# Tuning a Two-Helix Minibinder Against a Restriction Endonuclease Domain-Containing Protein

The target is a putative restriction endonuclease domain-containing protein from Pleomorphomonas.

Target sequence: MTRLAETPMSVEEFLRWQETQEERHELVDGRPRLMTGGTRAHRLISRNVLTFLHGALRGKPGQPMDEFAVVTAAGNIRYPDVLVDCGKGQLGDHLATGPTVVIEVASPTSLTTDYLQKPRDYASVPTISTYVILNQDIMRAAVLRRAGSELVLEGEAMGRHGLVDLPEIGVRLSLADVYEGLDLKE

Starting minibinder: NAKKRPQLLLMLSILRERWNYLERADADDDGGDGDDDAREERAESKRMVLEAMADTRRALAAL

In silico complex, binder last:
């Protein structure tokens, strides 16, 4: 069944509905959107990032998580590939309480959304200060930083020696670590 | 303000790369029935990219 709901779903309705589904969805503009499966590259990059952050944040307040929900002011629900939640939460929570860093691994088909729709969504979450978009095909990271009510493109890191500063969690992410094992050109 | 110009130029460069990708994908489309959803998604992406490029150019002109 791929038909979208005619009536917009609330966050609460979506969470209940999602529990009954075999496939994971995001909630966008009141409608569930099927999340596509990732390539091997997507999965390796996500795992490398999560593994690095897990080690780097050990003993610190921020908790790195994969595909955990972020609720936006417009009532969208996004499941970024990696987020760091610095909020106090309960183990039974389904939603991030204080996400600070959001990281998406982009594909050629998702890049428009990653650059043109998601920044607005994530900017509406006041705790998010940095949004990183990682390419799958080349060692490249776009970094968006909070400027008031917006997340704006600050710059890029490129190549094996590229570095992404995450000052709000006291971490520097190396593209060599992000892309380890993918054998990509510089 | 000095930081804004390089960032806007970078965004415009990224949008141009995205446009070129979408144009190549359209050129490679054989017109078959099997990918109507993908075709519609590309069309929507192209509209969004064009709007974003126009917005970025306006922001550059206002500096």
């Amino acid at each position: 069944m791929t038909r979208l709901a005619e009536t917009p779903m609330s966050v609460e309705e979506f969470l209940r509905w999602q529990e009954t589904q075999e496939e994971r969805h995001e909630l966008v503009d009141g409608r569930p959107r099927l999340m596509t499966g990732g390539t091997r590259a997507h999965r390796l990059i996500s795992r490398n990032v999560l593994t690095f952050l897990h080690g780097a944040l050990r003993g610190k307040p921020g908790q790195p998580m994969d595909e955990f929900a972020v609720v936006t002011a417009a009532g969208n629900i996004r499941y970024p590939d990696v987020l760091v939640d610095c909020g106090k939460g309960q183990l039974g929570d389904h939603l991030a309480t204080g996400p600070t860093v959001v990281i998406e691994v982009a594909s050629p088909t998702s890049l428009t959304t990653d650059y043109l729709q998601k920044p607005r969504d994530y900017a509406s979450v006041p705790t998010i200060s940095t949004y990183v978009i990682l390419n799958q095909d080349i060692m490249r990271a776009a970094v968006l930083r909070r400027a008031g009510s917006e997340l704006v493109l600050e710059g890029e890191a490129m190549g094996r020696h590229g570095l992404v500063d995450l000052p709000e969690i006291g971490v520097r992410l190396s593209l060599a670590d992000v892309y380890e094992g993918l054998d990509l050109k510089e | 303000n000095a930081k804004k110009r390089p960032q806007l130029l970078l965004m415009l460069s990224i949008l141009r790369e995205r446009w070129n990708y979408l144009e190549r994908a359209d050129a490679d489309d054989d017109g078959g029935d099997g990918d109507d959803d993908a075709r519609e998604e590309r069309a929507e992406s192209k509209r969004m990219v064009l709007e974003a490029m126009a917005d970025t150019r306006r922001a550059l002109a206002a500096l």

No laboratory affinity measurements support anything below: the structures and the rankings alike are computed predictions.

## Trial 1: Gln7→Tyr + Arg18→Asp

The starting design was the first current lead, and this trial made two substitutions in its first helix, Gln7→Tyr and Arg18→Asp. The pair ranked far worse, so the starting design remained the current lead. Gln7 had rested against the target's Glu154, on a strand. Arg18 had reached a helical part of the target, where it hydrogen-bonded to the backbone of Pro108 and to Thr112 and lay against Leu111. Neither new side chain could be placed with confidence. A short, negatively charged Asp is probably a poor partner for the greasy Leu111, but the trial cannot separate its effect from that of Tyr7.

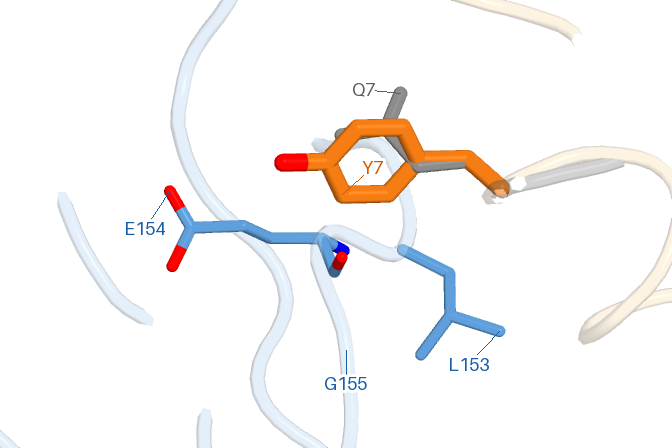
Gln7→Tyr in the binder, with the variant laid onto the earlier design's pose: old side chain gray, new one orange, and target residues Leu153, Glu154 and Gly155 blue. Dashes in these pictures mark polar contacts in a single prediction; the text follows the consensus of the predictions, so the two can differ.

## Trial 2: Glu41→Ala + Ala52→Tyr

Both substitutions, Glu41→Ala and Ala52→Tyr, fell in the binder's second helix. Together they were predicted to weaken binding greatly, and the current lead was kept. Glu41 had made no lasting contact with the target. Ala52 had sat against the target's Leu116, a small side chain beside a hydrophobic one. The model gave no reliable position for either replacement. Tyr is much larger than Ala, so crowding near Leu116 is a plausible cause, though Glu41→Ala was changed at the same time.

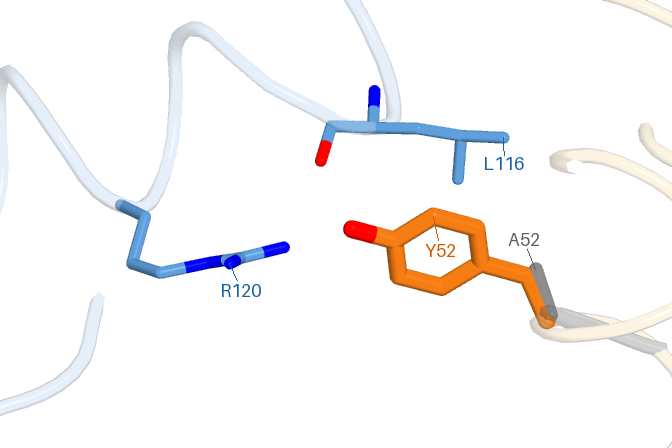
Ala52→Tyr in the binder, laid onto the earlier design's pose, near target residues Leu116 and Arg120.

## Trial 3: Met11→Val + Arg18→Val

This trial shortened one hydrophobic side chain in helix 1 with Met11→Val and replaced a charged one with Arg18→Val. The result ranked far worse than the current lead, which stayed in place. Val11 still touched the target's Leu153, as Met11 had. Val18 gave up the hydrogen bonds of Arg18 to Pro108 and Thr112, yet it lay against both Leu111 and Thr112. With so much contact preserved, the modelled interface does not account for the size of the drop, nor does it show which substitution mattered more.

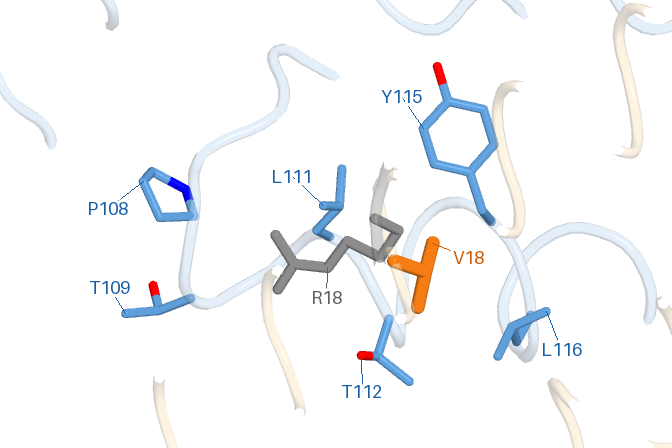
Arg18→Val in the binder, with target residues Pro108, Thr109, Leu111, Thr112, Tyr115 and Leu116.

## Trial 4: Glu17→Met + Leu22→Val

Two more helix 1 positions changed here, through Glu17→Met and Leu22→Val. The double variant was predicted to bind far more weakly, and the current lead was unchanged. Glu17 had formed a salt bridge with the target's Arg140, while Leu22 had only grazed Thr112. Neither replacement settled into a trustworthy position. Met carries no charge, so it cannot pair with Arg140 as Glu did. That loss probably contributed, although the Leu22 substitution was not tested separately.

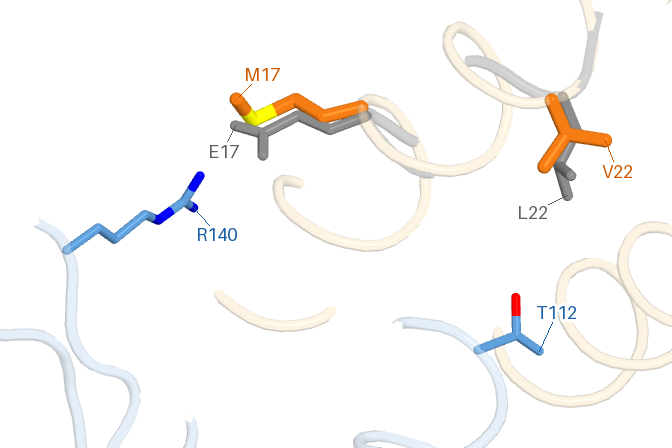
Glu17→Met and Leu22→Val in the binder, laid onto the earlier design's pose, near target residues Thr112 and Arg140.

## Trial 5: Leu10→Tyr + Glu17→Tyr

Here two Tyr residues entered helix 1, as Leu10→Tyr and Glu17→Tyr. This combination ranked far worse, leaving the current lead as it was. Leu10 had nestled against Leu153, Gly155 and Glu156 on the target's strands, and Glu17 had held its salt bridge to Arg140. The prediction was unsure where both Tyr side chains would go. Tyr is neutral and cannot replace the charge pairing at position 17, which may explain part of the loss. The share due to the bulkier residue at position 10 remains unknown.

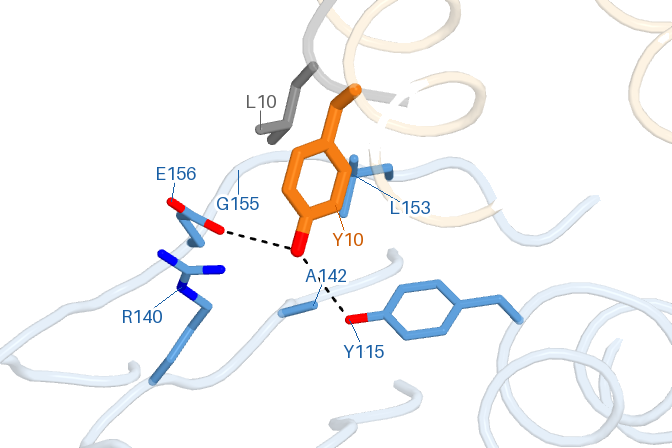
Leu10→Tyr in the binder, with target residues Tyr115, Arg140, Ala142, Leu153, Gly155 and Glu156.

## Trial 6: Glu17→Arg + Val49→Ile

The substitutions were Glu17→Arg in helix 1 and Val49→Ile in helix 2. The variant ranked far below the current lead and was not carried forward. Arg17 now lay close to the target's Arg140, putting two positive charges side by side where there had been an attractive pair. It did form a new salt bridge with Glu156, and the binder's Ile14 gained contacts with Leu153 and Glu156. Position 49 kept its faint touches on Thr112 and Leu116. Repulsion at Arg140 is the likeliest reason for the drop, and the new contacts evidently did not make up for it.

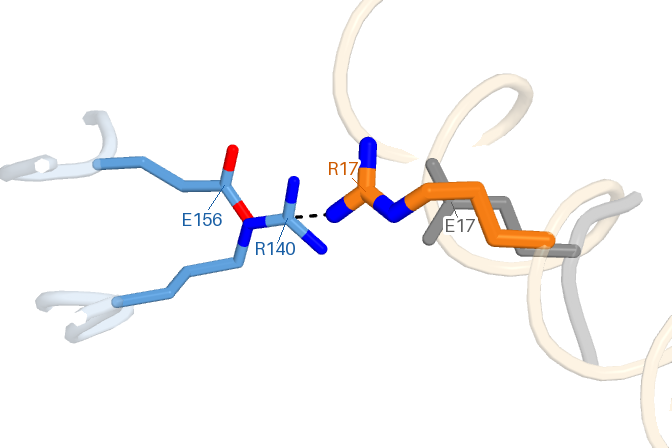
Glu17→Arg in the binder, with target residues Arg140 and Glu156.

## Trial 7: Leu10→Lys + Tyr21→Asp

This trial placed charges at two helix 1 positions, by Leu10→Lys and Tyr21→Asp. Binding was predicted to weaken greatly, so the current lead stood. Lys10 kept contact with the target's Leu153 and added a salt bridge to Glu156, but lost its touch on Gly155. Tyr21 had rested on Pro108, and Asp21 made no lasting contact at all. A small, charged side chain offers Pro108 none of the aromatic surface that Tyr did, which may be why the variant suffered. Even so, the effect of Lys10 cannot be separated out.

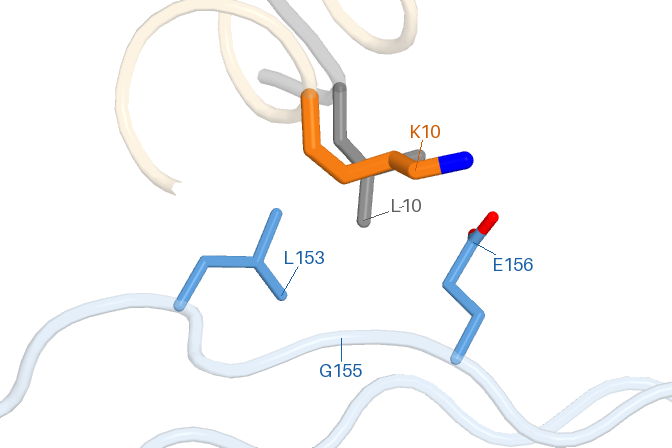
Leu10→Lys in the binder, with target residues Leu153, Gly155 and Glu156.

## Trial 8: Tyr21→Trp + Ser45→Asp

One substitution fell in each helix: Tyr21→Trp in the first and Ser45→Asp in the second. The pair ranked better and became the current lead. Trp21 kept the contact with the target's Pro108, and Asp45 stayed against Thr112, where Ser45 had been. The binder's Met48 lost its contact with Leu116 along the way. Trp offers a larger aromatic surface than Tyr, which plausibly suits Pro108. Because the two changes arrived together, neither can claim the improvement alone.

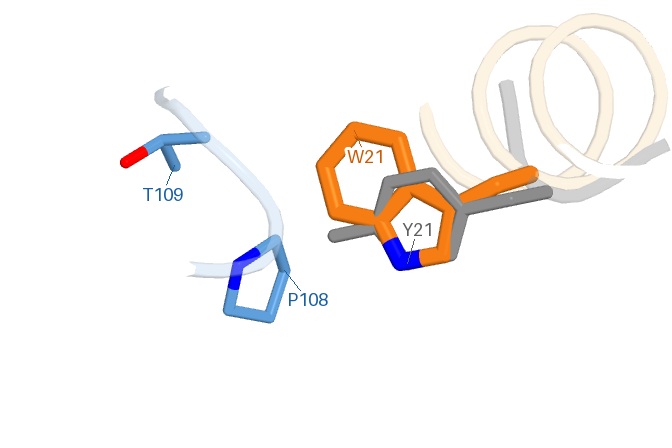
Tyr21→Trp in the binder, with target residues Pro108 and Thr109.

## Trial 9: Gln7→Thr + Leu10→Asp

Starting from the new lead, this trial introduced Gln7→Thr and Leu10→Asp near the start of helix 1. It ranked far worse, and the current lead was retained. In that lead, the Gln7 side chain hydrogen-bonded to the backbone of the target's Glu154. Thr7 lost this bond and touched Leu153 instead. Asp10 kept only a faint contact with Leu153 and none with Gly155 or Glu156. A negative charge suits neither hydrophobic Leu153 nor negatively charged Glu156, so Asp10 probably contributed to the loss, perhaps along with the missing bond at position 7.

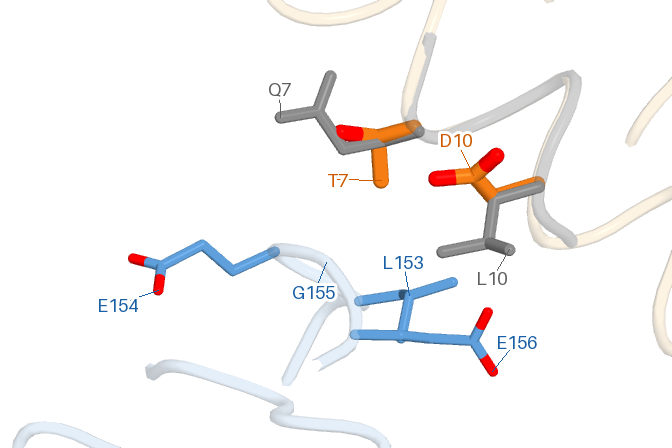
Leu10→Asp and Gln7→Thr in the binder, with target residues Leu153, Glu154, Gly155 and Glu156.

## Trial 10: Leu10→Gln + Trp21→Leu

Two helix 1 substitutions were combined, Leu10→Gln and Trp21→Leu. The variant was predicted to bind much more weakly than the current lead, which carried on unchanged. Gln10 still lay against the target's Leu153 and Glu156 and gained a hydrogen bond to Glu156, though contact with Gly155 was gone. Leu21, by contrast, had no steady contact where Trp21 had covered Pro108. Losing the aromatic side chain is a reasonable explanation, but the more polar residue at position 10 may also have cost something.

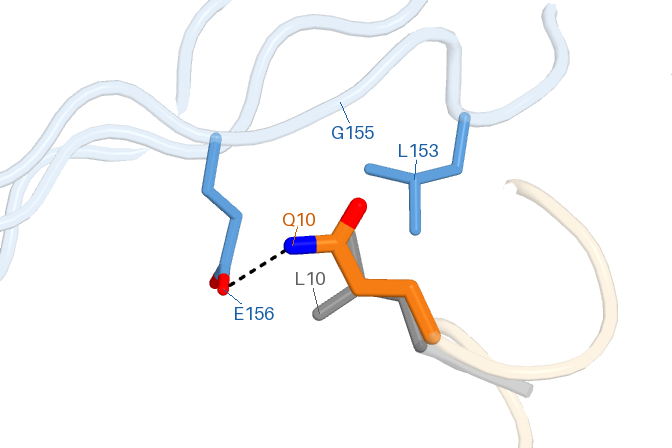
Leu10→Gln in the binder, with target residues Leu153, Gly155 and Glu156.

## Trial 11: Ile14→Thr + Asp45→Asn

The substitutions were Ile14→Thr in helix 1 and Asp45→Asn in helix 2. Together they ranked far worse, and the current lead held its place. The binder's whole pose shifted. Ile14 had rested on the target's Tyr115, whereas Thr14 hydrogen-bonded to Tyr115 and lay against Leu111. Asn45 lost the steady contact with Thr112. Elsewhere, Gln7 lost its bond to Glu154, Arg18 its bond to Thr112, and Met48 its contact with Thr112. Thr is smaller and more polar than Ile, which may have loosened the fit, but the shift cannot be assigned to one substitution.

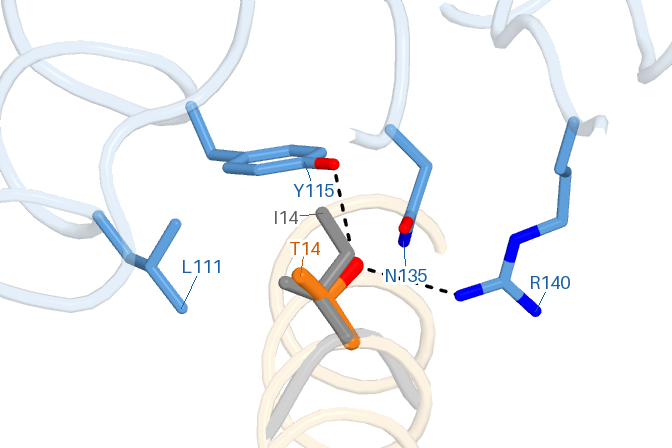
Ile14→Thr in the binder, with the old binder laid onto the new pose, near target residues Leu111, Tyr115, Asn135 and Arg140.

## Trial 12: Glu17→Asp + Arg18→Trp

Neighboring helix 1 residues changed together, as Glu17→Asp and Arg18→Trp. The double variant ranked far worse, so the current lead did not change. Asp17 preserved the salt bridge with the target's Arg140. Trp18 lay against Pro108 and Leu111 and kept a hydrogen bond to Thr112. Asp45 even gained a hydrogen bond to Thr112 and Met48 a contact with Leu116, while Leu15 lost its contact with Leu116. These contacts look largely favorable, and they do not explain the result.

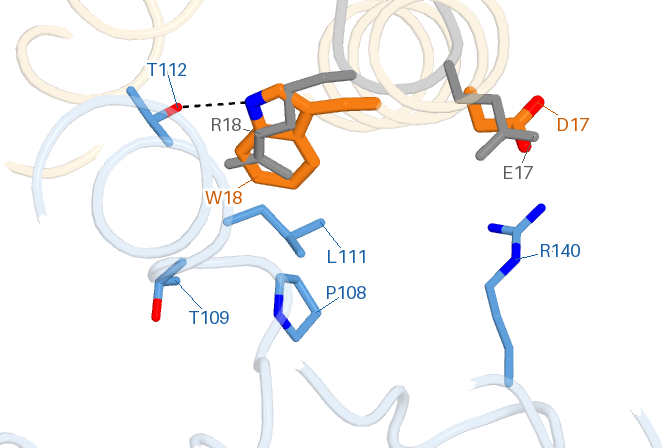
Arg18→Trp and Glu17→Asp in the binder, with target residues Pro108, Thr109, Leu111, Thr112 and Arg140.

## Trial 13: Asp45→Asn + Met48→Ile

Both substitutions, Asp45→Asn and Met48→Ile, lay in helix 2. This variant ranked worse than the current lead, a plain loss but not a large one, and was set aside. Asn45 stayed against the target's Thr112. Ile48 kept Gln117 but exchanged Thr112 for Leu116. In helix 1, Arg18 lost its hydrogen bond to Thr112, though it still lay against that residue. Gains and losses nearly balance, so the contacts give no clear reason for the decline.

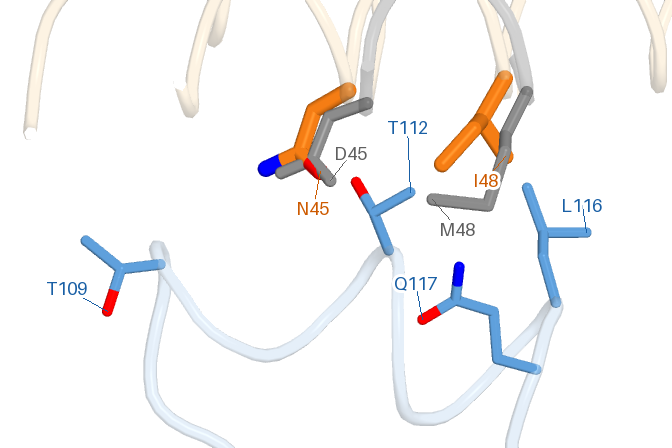
Met48→Ile and Asp45→Asn in the binder, with target residues Thr109, Thr112, Leu116 and Gln117.

## Trial 14: Leu10→Ile + Leu22→Ile

Two Leu residues in helix 1 became their isomer, through Leu10→Ile and Leu22→Ile. Binding was predicted to weaken greatly, and the current lead remained. Ile10 touched the same target residues as Leu10: Leu153, Gly155 and Glu156. Ile22 lost only the faint contact with Thr112, while Gln7 gained Leu153 and Arg18 gained Thr109. Nothing in this list accounts for so large a drop. It is a reminder that matching contacts do not guarantee a matching prediction.

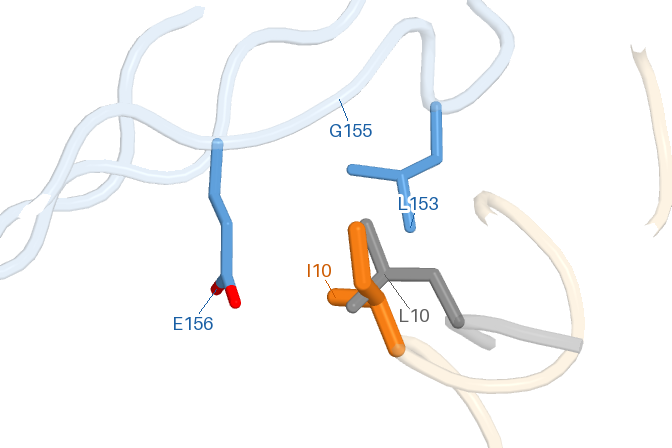
Leu10→Ile in the binder, with target residues Leu153, Gly155 and Glu156.

## Trial 15: Arg18→Ile + Glu41→Arg

This trial combined Arg18→Ile in helix 1 with Glu41→Arg in helix 2. It ranked better and became the current lead. Ile18 gave up the hydrogen bonds of Arg18 to the target's Pro108 and Thr112, but lay against Leu111, Thr112 and Tyr115. A hydrophobic side chain probably suits Leu111 and Tyr115 well. Position 41 made no steady contact before or after, so the interface shows nothing of what Arg41 may have added. The improvement belongs to the pair.

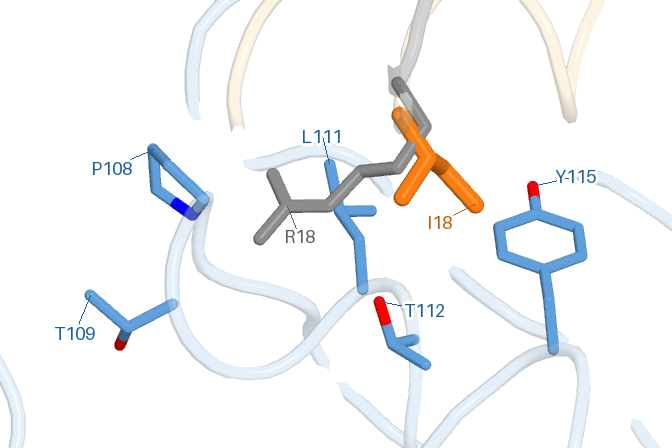
Arg18→Ile in the binder, with target residues Pro108, Thr109, Leu111, Thr112 and Tyr115.

## Trial 16: Met11→Phe + Asn20→Asp

The substitutions were Met11→Phe and Asn20→Asp, both in helix 1. The variant ranked about level with the current lead, which was therefore kept. Phe11 held on to the target's Leu153 and added a contact with Leu116. Position 20 touched nothing steadily with either residue. One hydrophobic side chain replaced another at position 11, which may be why the prediction hardly moved.

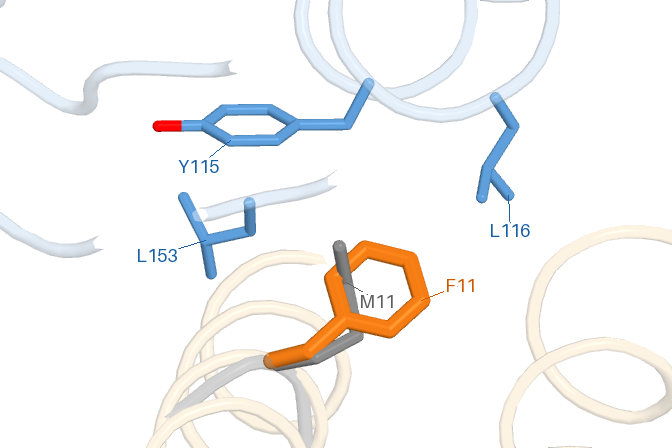
Met11→Phe in the binder, with target residues Tyr115, Leu116 and Leu153.

## The Overall Best Design

The best design was the lead from Trial 15. It carried Arg18→Ile, Tyr21→Trp, Glu41→Arg and Ser45→Asp, and ranked better than the starting design.

Final minibinder: NAKKRPQLLLMLSILREIWNWLERADADDDGGDGDDDARERRAEDKRMVLEAMADTRRALAAL

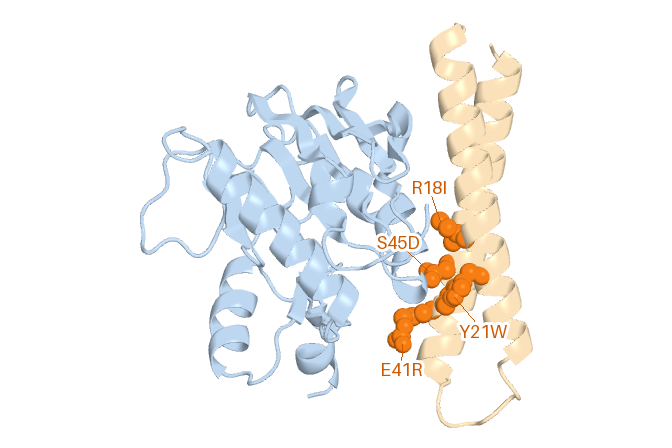
The whole final complex, with the target pale blue, the binder pale orange, and the side chains that differ from the start shown as orange spheres.

## What This Target Wants From a Binder

The predictions favor a first helix that carries most of the interface. At position 10, they favor Leu against the target's Leu153, Gly155 and Glu156: Tyr, Lys, Asp, Gln and Ile all came with large losses, though always beside a second substitution. Position 11 wants a hydrophobic side chain for Leu153, with Met and Phe about equal. Ile14, facing Tyr115, is best left alone on present evidence, as is Gln7, which bonds to the backbone of Glu154.

Position 17 faces Arg140 and favors Glu. Neutral or positive replacements fared badly, and so did Asp, despite keeping the salt bridge, in a pair with Arg18→Trp. Position 18 appears to accept Ile beside Leu111, Thr112 and Tyr115, but Val and Trp appeared only in losing pairs, so hydrophobicity alone is no guarantee. Position 21 favors an aromatic side chain, Trp above all, against Pro108; Asp and Leu lost that contact.

The second helix plays a supporting role. Asp45 beside Thr112 is favored, since both pairs containing Asn there ranked lower. Met48 and the small Ala52 are sensible to keep near Leu116. The main things to avoid are a positive charge facing Arg140, a negative charge at position 10, and loss of the aromatic residue at position 21. Since every trial changed two residues, these lessons remain provisional until single substitutions are tested.